# Mutating a nanobody against a tail assembly chaperone

The target is a tail assembly chaperone from Oxalobacteraceae, or possibly one domain of it.

Target sequence: MSNLKKYALIPTAVHQLRDGNDELMFADGADGKPDPTKPMNVHVFGPGTKVYAKAKAAQANRNMDRYKKKGKSDLSAEDQTKDTADFLAAVTDRFENIEVDELTDKALFMAVYSDLEVCFIPAQLDKLLSDTANFTKASPTA

The binder is a nanobody with this starting sequence: QVQLVETGGGLVQPGGSLRLSCTASGFDFDLNAMTWYRQAPGKQRELVAVIFGEDDLTNYTDSVRGRFTISRDNTKNMVYLQMNSLKPEDTAVYYCNVLFRNSWGQGTQVTVSS

Here is the predicted structure of the unmutated complex.
Amino acid sequence: MSNLKKYALIPTAVHQLRDGNDELMFADGADGKPDPTKPMNVHVFGPGTKVYAKAKAAQANRNMDRYKKKGKSDLSAEDQTKDTADFLAAVTDRFENIEVDELTDKALFMAVYSDLEVCFIPAQLDKLLSDTANFTKASPTA
Amino acid sequence: QVQLVETGGGLVQPGGSLRLSCTASGFDFDLNAMTWYRQAPGKQRELVAVIFGEDDLTNYTDSVRGRFTISRDNTKNMVYLQMNSLKPEDTAVYYCNVLFRNSWGQGTQVTVSS
């Protein structure tokens, strides 16, 4: 038995998206206005999960394959966008109140994370995932 | 610049099949998700199918799932839509595009009628 288990990370987190003005995002209601009961949420698997570990390994393998093909260590802007989208889609469990046409599941995640017009979305999730404090049992109150 | 040319449309009876083709040029085809959209008279353009490059990830609108298959050939810069078990409701102009691009070609007409 491990006495470390009480310090184990929570496997998932829910993050409500903020727009480019740092305001919380909501889907529209029937009146065409943001509906506070419809928050745009992303559910992600954190760094303490096998899903995350597999996504990191896959990311490393893609980077190695790209280097072998191009002979360069640097990513182009298009390569970086695709790499970020692939990683984030692999660690995304589900969306709430986020739509792109009738897309579902991984195709929906890829579409959102690849859309440069909402580039603040992948940036927020990268930041969330980089801080293990977001995956602890109890966050300290400031 | 980006050029996308749709071919393969035609008149077909209900239950029949057609295969649409799209020739692409002017961009990095392998890195871009490719789509088929359709527009029936008096209706808004709607997504039919999408295909991403990695793992050939695909998705379909519910009305065509199981009947239509999107595919791509990265060596030829081509996208295809195999349409089986066609219904009169599938009658539309079909467009190929890059995901999120808002410029459209002429499309190819598909008509399903007795």
């Amino acid at each position: 038995m491990s006495n470390l288990k009480k310090y184990a990370l929570i496997p998932t987190a829910v993050h409500q998206l903020r727009d480019g003005n740092d305001e919380l995002m909501f889907a529209d209601g029937a009146d065409g206005k943001p509906d506070p009961t419809k928050p745009m949420n992303v559910h992600v698997f954190g760094p303490g999960t096998k899903v995350y570990a597999k996504a990191k390994a896959a990311q490393a393998n893609r980077n190695m394959d790209r280097y072998k093909k191009k002979g360069k260590s640097d990513l182009s802007a298009e390569d970086q966008t695709k790499d970020t989208a692939d990683f984030l889609a692999a660690v995304t469990d589900r969306f709430e109140n986020i739509e792109v046409d009738e897309l579902t599941d991984k195709a929906l995640f890829m579409a959102v994370y690849s859309d440069l017009e909402v580039c603040f979305i992948p940036a927020q999730l990268d930041k969330l995932l980089s801080d293990t404090a977001n995956f602890t049992k109890a966050s300290p109150t400031a | 610049q980006v050029q996308l040319v749709e071919t393969g449309g035609g008149l077909v009876q209900p239950g029949g099949s057609l295969r649409l083709s799209c020739t692409a040029s002017g961009f990095d085809f392998d890195l871009n998700a490719m789509t088929w959209y359709r527009q029936a008279p008096g209706k808004q353009r709607e997504l039919v199918a999408v295909i991403f490059g990695e793992d050939d990830l695909t998705n379909y609108t519910d009305s065509v799932r199981g009947r239509f298959t999107i595919s791509r050939d990265n060596t030829k810069n081509m996208v295809y839509l195999q349409m089986n078990s066609l219904k009169p409701e599938d009658t539309a102009v079909y467009y190929c595009n890059v995901l999120f691009r808002n410029s459209w070609g002429q499309g190819t007409q598909v008509t399903v009628s007795s």

The site includes the target's helical residues K70, E78, D79, K82, D86, K106, A107, M110, A111 and S114, along with loop residues D101 to T104 and D115. Numbering runs sequentially along each chain and follows no antibody scheme.

However plausible they look, all structures and binding effects here are computed, not measured. Each candidate is made from the template, the best design so far, and compared with it.

## L to Q at position 99

The binder's L99, in CDR3, rests against the target's A111. Is mutating it to Q predicted to be neutral for binding?

No, it's detrimental, and the template stays. The candidate has no reliable docked position. A polar amide is probably a poor substitute for leucine against alanine's methyl group.

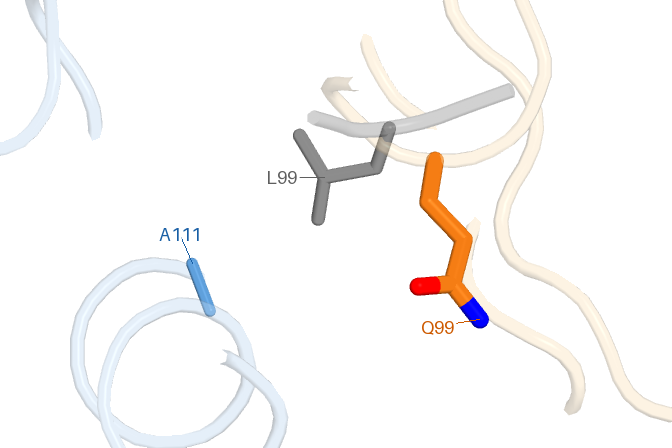
L to Q at position 99, overlaid on the template's pose near A111, with the old side chain gray, the new one orange and target residues blue. Throughout, dashed lines are the polar contacts of just the one model drawn; some don't hold up in repeat predictions, and the text doesn't count them.

## D to H at position 28, F to M at position 100

D28 in CDR1 lies near the target's like-charged E78, while F100 in CDR3 leans on the target's A111 and D115. Is the predicted effect of H28 and M100 on affinity positive, negative or null?

Negative, so neither is kept. The binding arrangement becomes uncertain, leaving no contacts to show which mutation is responsible.

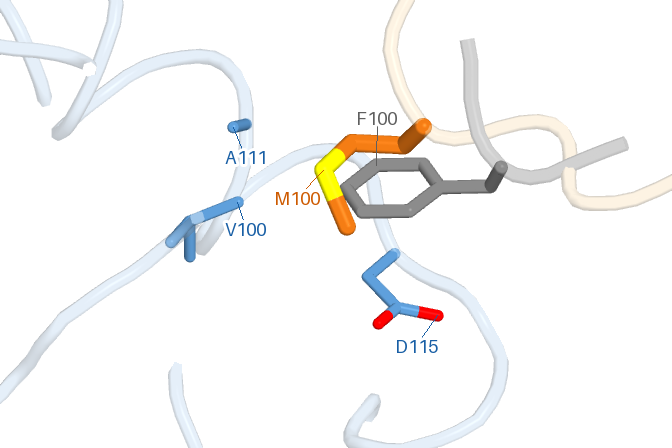
F to M at position 100, with the target's V100, A111 and D115.

## L to A at position 31, E to S at position 54, F to N at position 100

L31 in CDR1 grazes the target's E78, D79 and K82. E54 in CDR2 sits near the target's acidic D86, and F100 covers A111 and D115. Are A31, S54 and N100 expected to strengthen the binder's hold?

Yes, and this becomes the template. A31 settles against E78, which also gains a hydrogen bond from the binder's N32. S54 brushes K82, and N100 hydrogen-bonds to the A111 backbone while still touching D115. Less repulsion at D86 and the new hydrogen bonds may all help, though no mutation can be credited alone.

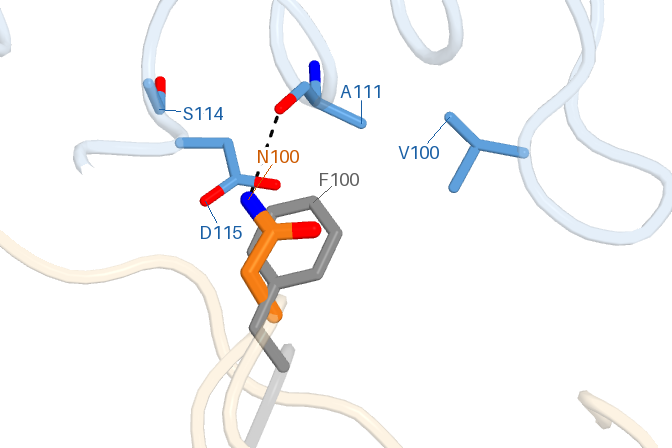
F to N at position 100, with the target's V100, A111, S114 and D115.

## D to Y at position 55, N to K at position 100

D55 in CDR2 has no lasting target contact, and N100 bonds to the target's A111 backbone and touches D115. Is the change to Y55 and K100 neutral in the prediction?

No, it's strongly detrimental and is dropped. No dependable pose emerges. Lysine might be expected to pair with D115, but it could be too long to preserve the backbone bond, or the tyrosine could be at fault.

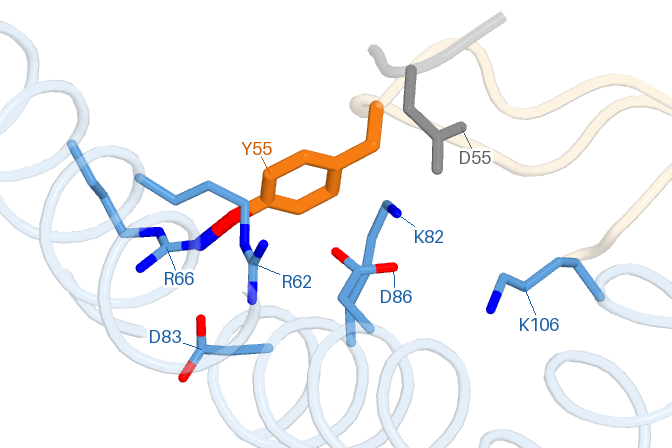
D to Y at position 55, with target residues including K82, D86 and K106.

## G to D at position 53, N to H at position 100

G53 in CDR2 makes no regular target contact, while N100 meets the target's A111 and D115. Do D53 and H100 have a positive, negative or null effect on computed affinity?

Positive, and both enter the template. H100 keeps the backbone bond and the D115 contact, lies against A111 and hydrogen-bonds to the target's S114. Histidine plausibly suits this spot by being both flat and polar. D53 finds no steady partner but may contribute indirectly, since the binder's D55 now forms a salt bridge with the target's K106.

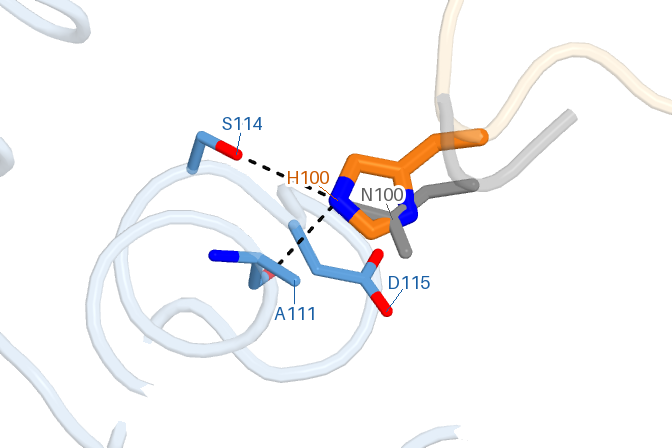
N to H at position 100, with the target's A111, S114 and D115.

## D to N at position 56

D56 in CDR2 has no consistent contact with the target. Does N here tighten predicted binding?

Yes, and the mutation is carried forward. N56 also stays clear of the target, although the binder's N59 regains a hydrogen bond to the target's T104 backbone. Removing a charge from an acidic stretch may help the loop settle, but direct contacts do not explain the gain.

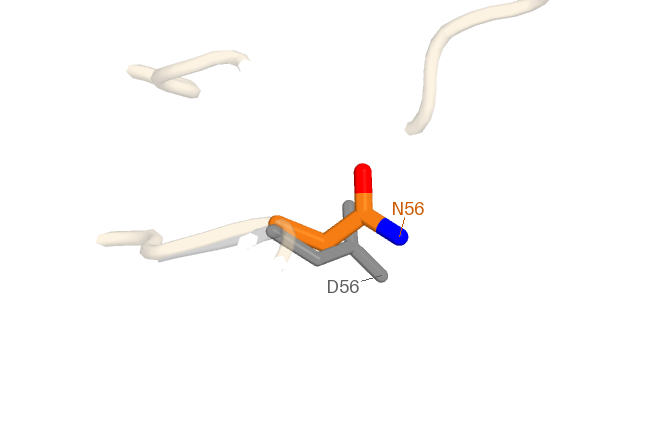
D to N at position 56, with no target residue close enough to draw.

## L to F at position 57

L57 in CDR2 nestles against the target's K106 and A107. Is F a neutral replacement as far as modelled binding goes?

No, it's highly detrimental, so leucine stays. F57 touches the same residues, and the contacts offer no explanation. Perhaps the larger, rigid ring fits the helix less well.

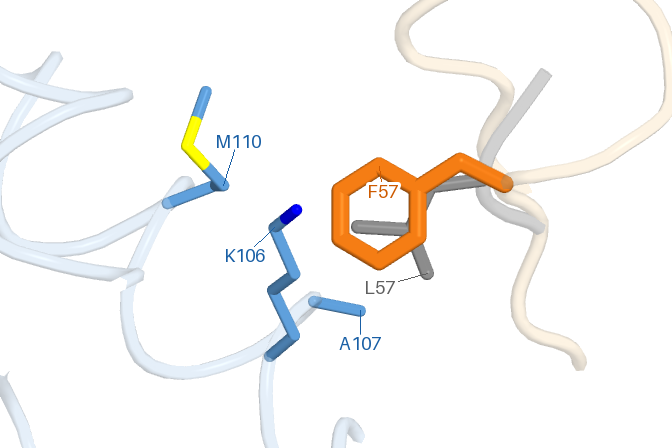
L to F at position 57, with the target's K106, A107 and M110.

## N to D at position 32, S to D at position 54

N32 in CDR1 hydrogen-bonds to the target's E78, and S54 now does so to the target's K82 and D86. Is the predicted effect of aspartate at both positions positive, negative or null?

Strongly negative, and the template is unchanged. D32 loses E78, since a charged carboxylate cannot donate that bond. D54 forms a salt bridge with K82 but brings negative charge next to D86. The lost bond and the repulsion probably outweigh the bridge.

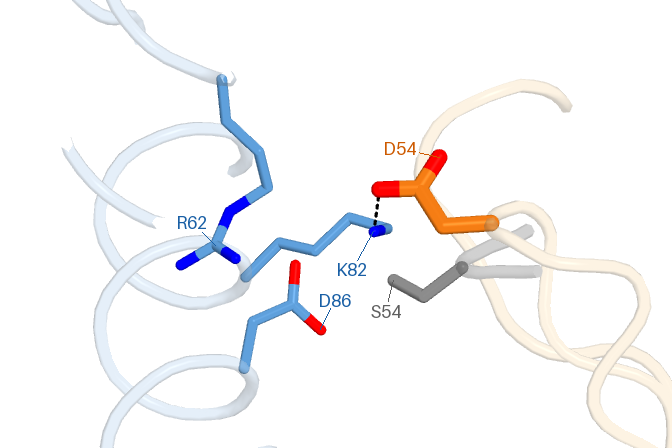
S to D at position 54, with the target's R62, K82 and D86.

## F to V at position 52

F52 in CDR2 lies across the target's A107 and M110. Is V expected to strengthen the binder's grip?

No, predicted binding gets much weaker, and F52 stays. The candidate finds no convincing pose. Valine is hydrophobic too, but probably too short to cover this patch.

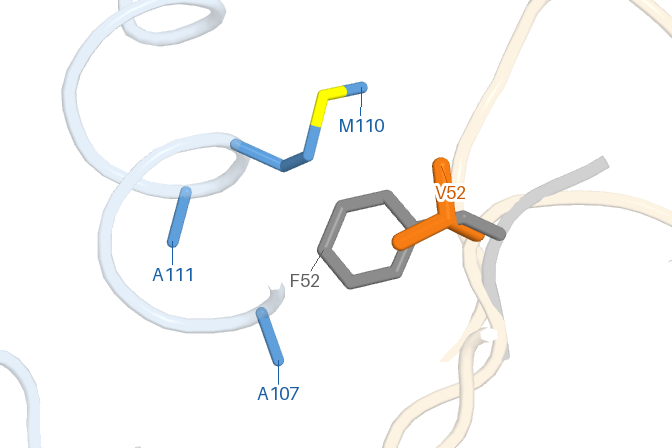
F to V at position 52, overlaid on the template's pose, with the target's A107, M110 and A111.

## D to F at position 30, A to E at position 31

In CDR1, D30 skims the target's K82, and A31 now only lightly touches E78, D79 and K82. Are F30 and E31 predicted to be neutral?

No, they're detrimental and are set aside. F30 still only skims K82. E31 forms salt bridges with the target's R66 and K70 and presses on E78, D79 and K82, while N32 loses its bond to E78. That loss, with repulsion from D79, may cost more than the bridges return.

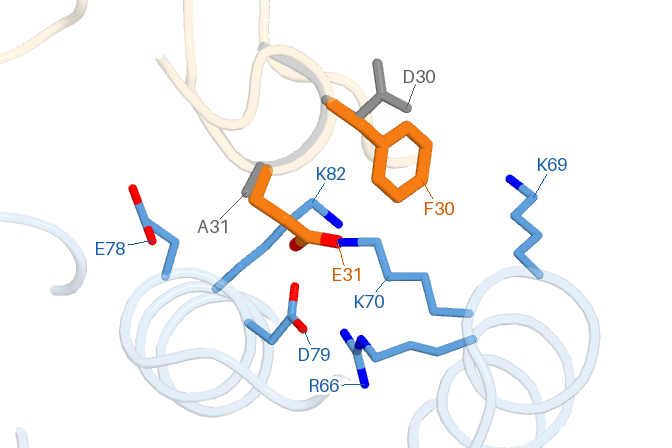
A to E at position 31 and D to F at position 30, with the target's R66, K69, K70, E78, D79 and K82.

## F to V at position 52, S to F at position 54

F52 covers the target's A107 and M110, and S54 bonds to K82 and D86. Is the computed effect of V52 with F54 positive, negative or null?

Strongly negative, so both are discarded. The pose is again uncertain. V52 does this alone, so all that can be said of F54 is that it fails to compensate.

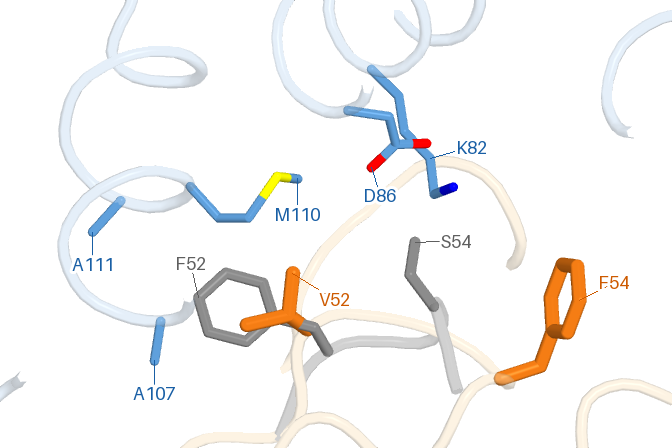
F to V at position 52 and S to F at position 54, with the target's K82, D86, A107, M110 and A111.

## S to D at position 54, N to I at position 59

S54 links the target's K82 and D86. N59 in CDR2 touches the target's L103 and A107 and hydrogen-bonds to both the side chain and backbone of T104. Do D54 and I59 strengthen the modelled hold?

No, it gets far weaker, and the template stands. No trustworthy pose results. Isoleucine's side chain cannot hydrogen-bond to T104, and D54 may again repel D86, so either could be responsible.

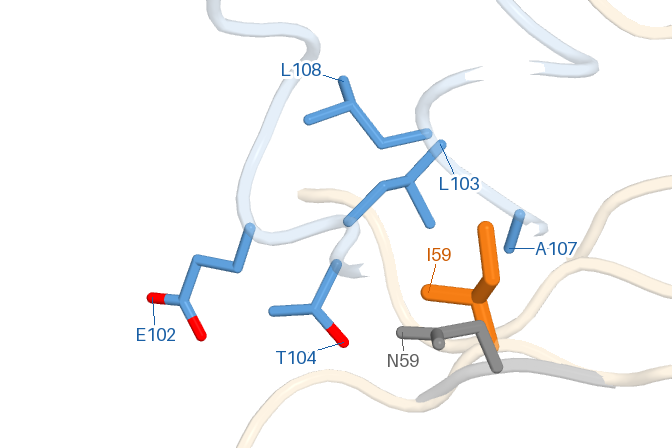
N to I at position 59, overlaid on the template's pose, with the target's E102, L103, T104, A107 and L108.

## F to Y at position 52, S to A at position 54

F52 sits on the target's A107 and M110, with S54 bonded to K82 and D86. Are Y52 and A54 neutral for predicted binding?

No, they're very detrimental, and neither is kept. Y52 retains the packing and adds hydrogen bonds to the A107 and A111 backbones. A54, lacking a hydroxyl, loses its partners, and N59 loses the T104 backbone. These losses may dominate, or tyrosine may shift the fit.

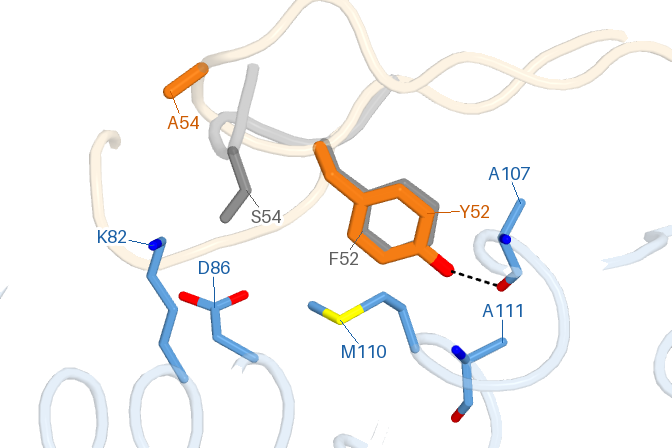
F to Y at position 52 and S to A at position 54, with the target's K82, D86, A107, M110 and A111.

## A to G at position 33, N to D at position 59

A33 in CDR1 has no steady target contact, while N59 touches the target's L103 and A107 and bonds to T104. Is the predicted effect of G33 and D59 positive, negative or null?

Positive, making this the template. G33 has no partner, and D59 keeps asparagine's contacts. The binder's V50 now meets L103, and L57 reaches M110, suggesting a snugger fit. Aspartate may accept T104's hydrogen bonds better, or glycine may let the loops adjust.

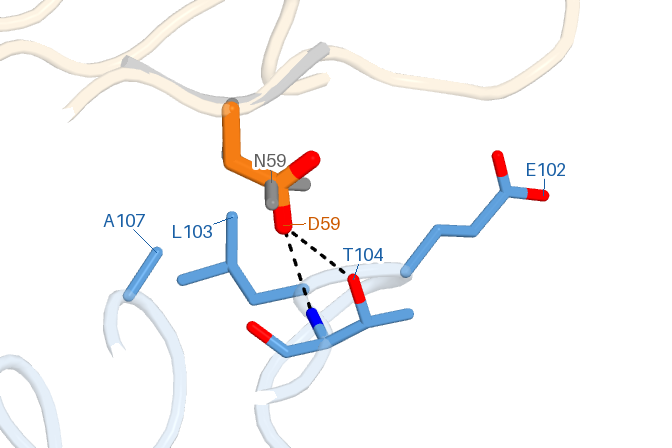
N to D at position 59, with the target's E102, L103, T104 and A107.

## A to Y at position 31, D to N at position 59

A31 rests on the target's E78, and D59 holds T104 between L103 and A107. Are Y31 and N59 expected to strengthen binding?

No, predicted binding is much weaker, and both are dropped. Y31 hydrogen-bonds to the target's K70 and D79 and touches E78, D79 and K82. However, the binder's D28 loses a salt bridge to K70, N32 loses E78, and N59 misses the T104 backbone. Tyrosine may displace its neighbors, though the reversal at 59 could matter too.

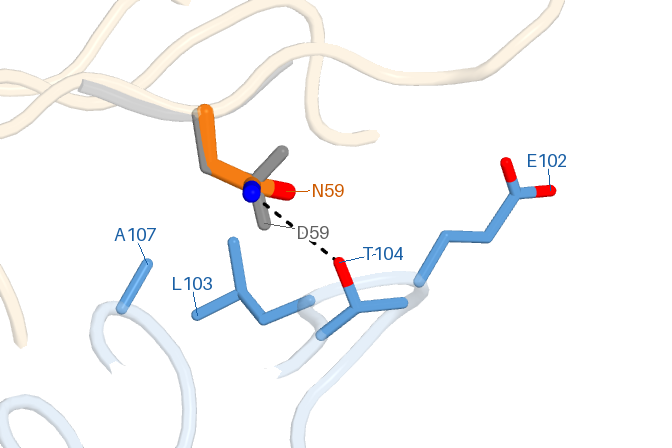
D to N at position 59, with the target's E102, L103, T104 and A107.

## D to N at position 59, H to N at position 100

D59 bonds to the target's T104, and H100 lies against A111, S114 and D115, bonding to S114 and the A111 backbone. Is returning both to asparagine neutral in the prediction?

No, it's strongly detrimental, so the template stays. Both asparagines keep the hydrogen bonds, but N100 no longer packs against A111 or S114. Elsewhere, S54 loses its bond to K82, while the binder's R101 gains a salt bridge with the target's E78. Losing the ring, the charge at 59, or both may account for the drop.

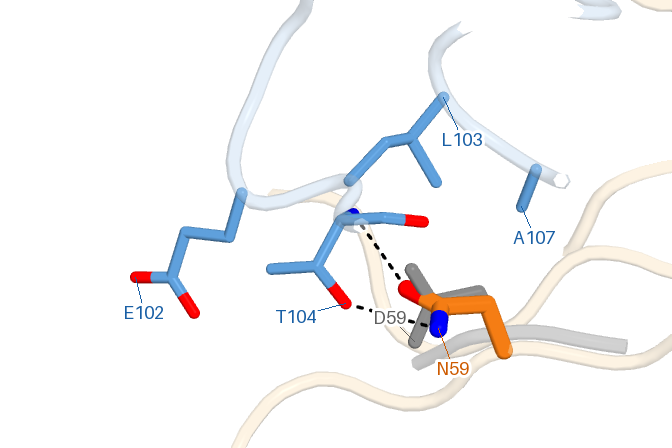
D to N at position 59, with the target's E102, L103, T104 and A107.

## What does this target want from a binder?

The best design is the template that introduced G33 and D59, and it also carries A31, D53, S54, N56 and H100. Its modelled interface is confident, and it is predicted to bind far better than the start.

Final sequence: QVQLVETGGGLVQPGGSLRLSCTASGFDFDANGMTWYRQAPGKQRELVAVIFDSDNLTDYTDSVRGRFTISRDNTKNMVYLQMNSLKPEDTAVYYCNVLHRNSWGQGTQVTVSS

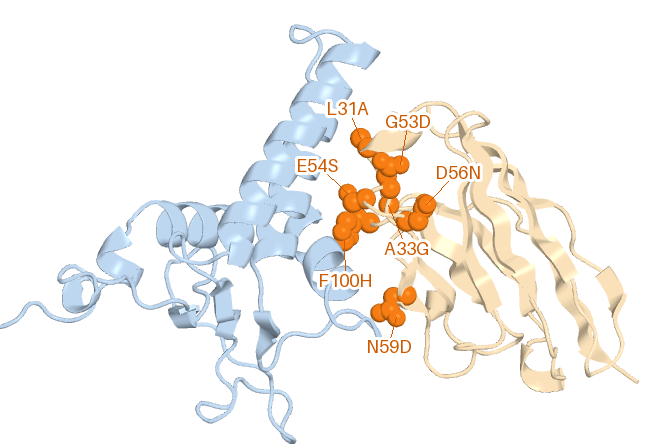
The final complex, with the target pale blue, the binder pale orange and side chains that differ from the start as orange spheres.

The predictions favor a well-fitted hydrophobic center: the binder's F52 and L57 on the target's A107 and M110, L99 on A111, and L47 and V50 on L103. Shrinking 52 to valine, enlarging 57 to phenylalanine or making 99 a glutamine each hurts.

Around that center, they favor compact hydrogen-bonding side chains, though the evidence comes from combined mutations. The binder's D59 engages the target's T104, H100 meets A111 and S114, S54 links K82 and D86, and N32 bonds to E78. A small residue at 31 seems to leave room for that last bond, and neutral N is preferred to D at 56.

The predictions argue against acids at 32 or 54, which face the target's acids, and against large side chains at 31. An added salt bridge or hydrogen bond is no sure gain when it costs an existing one.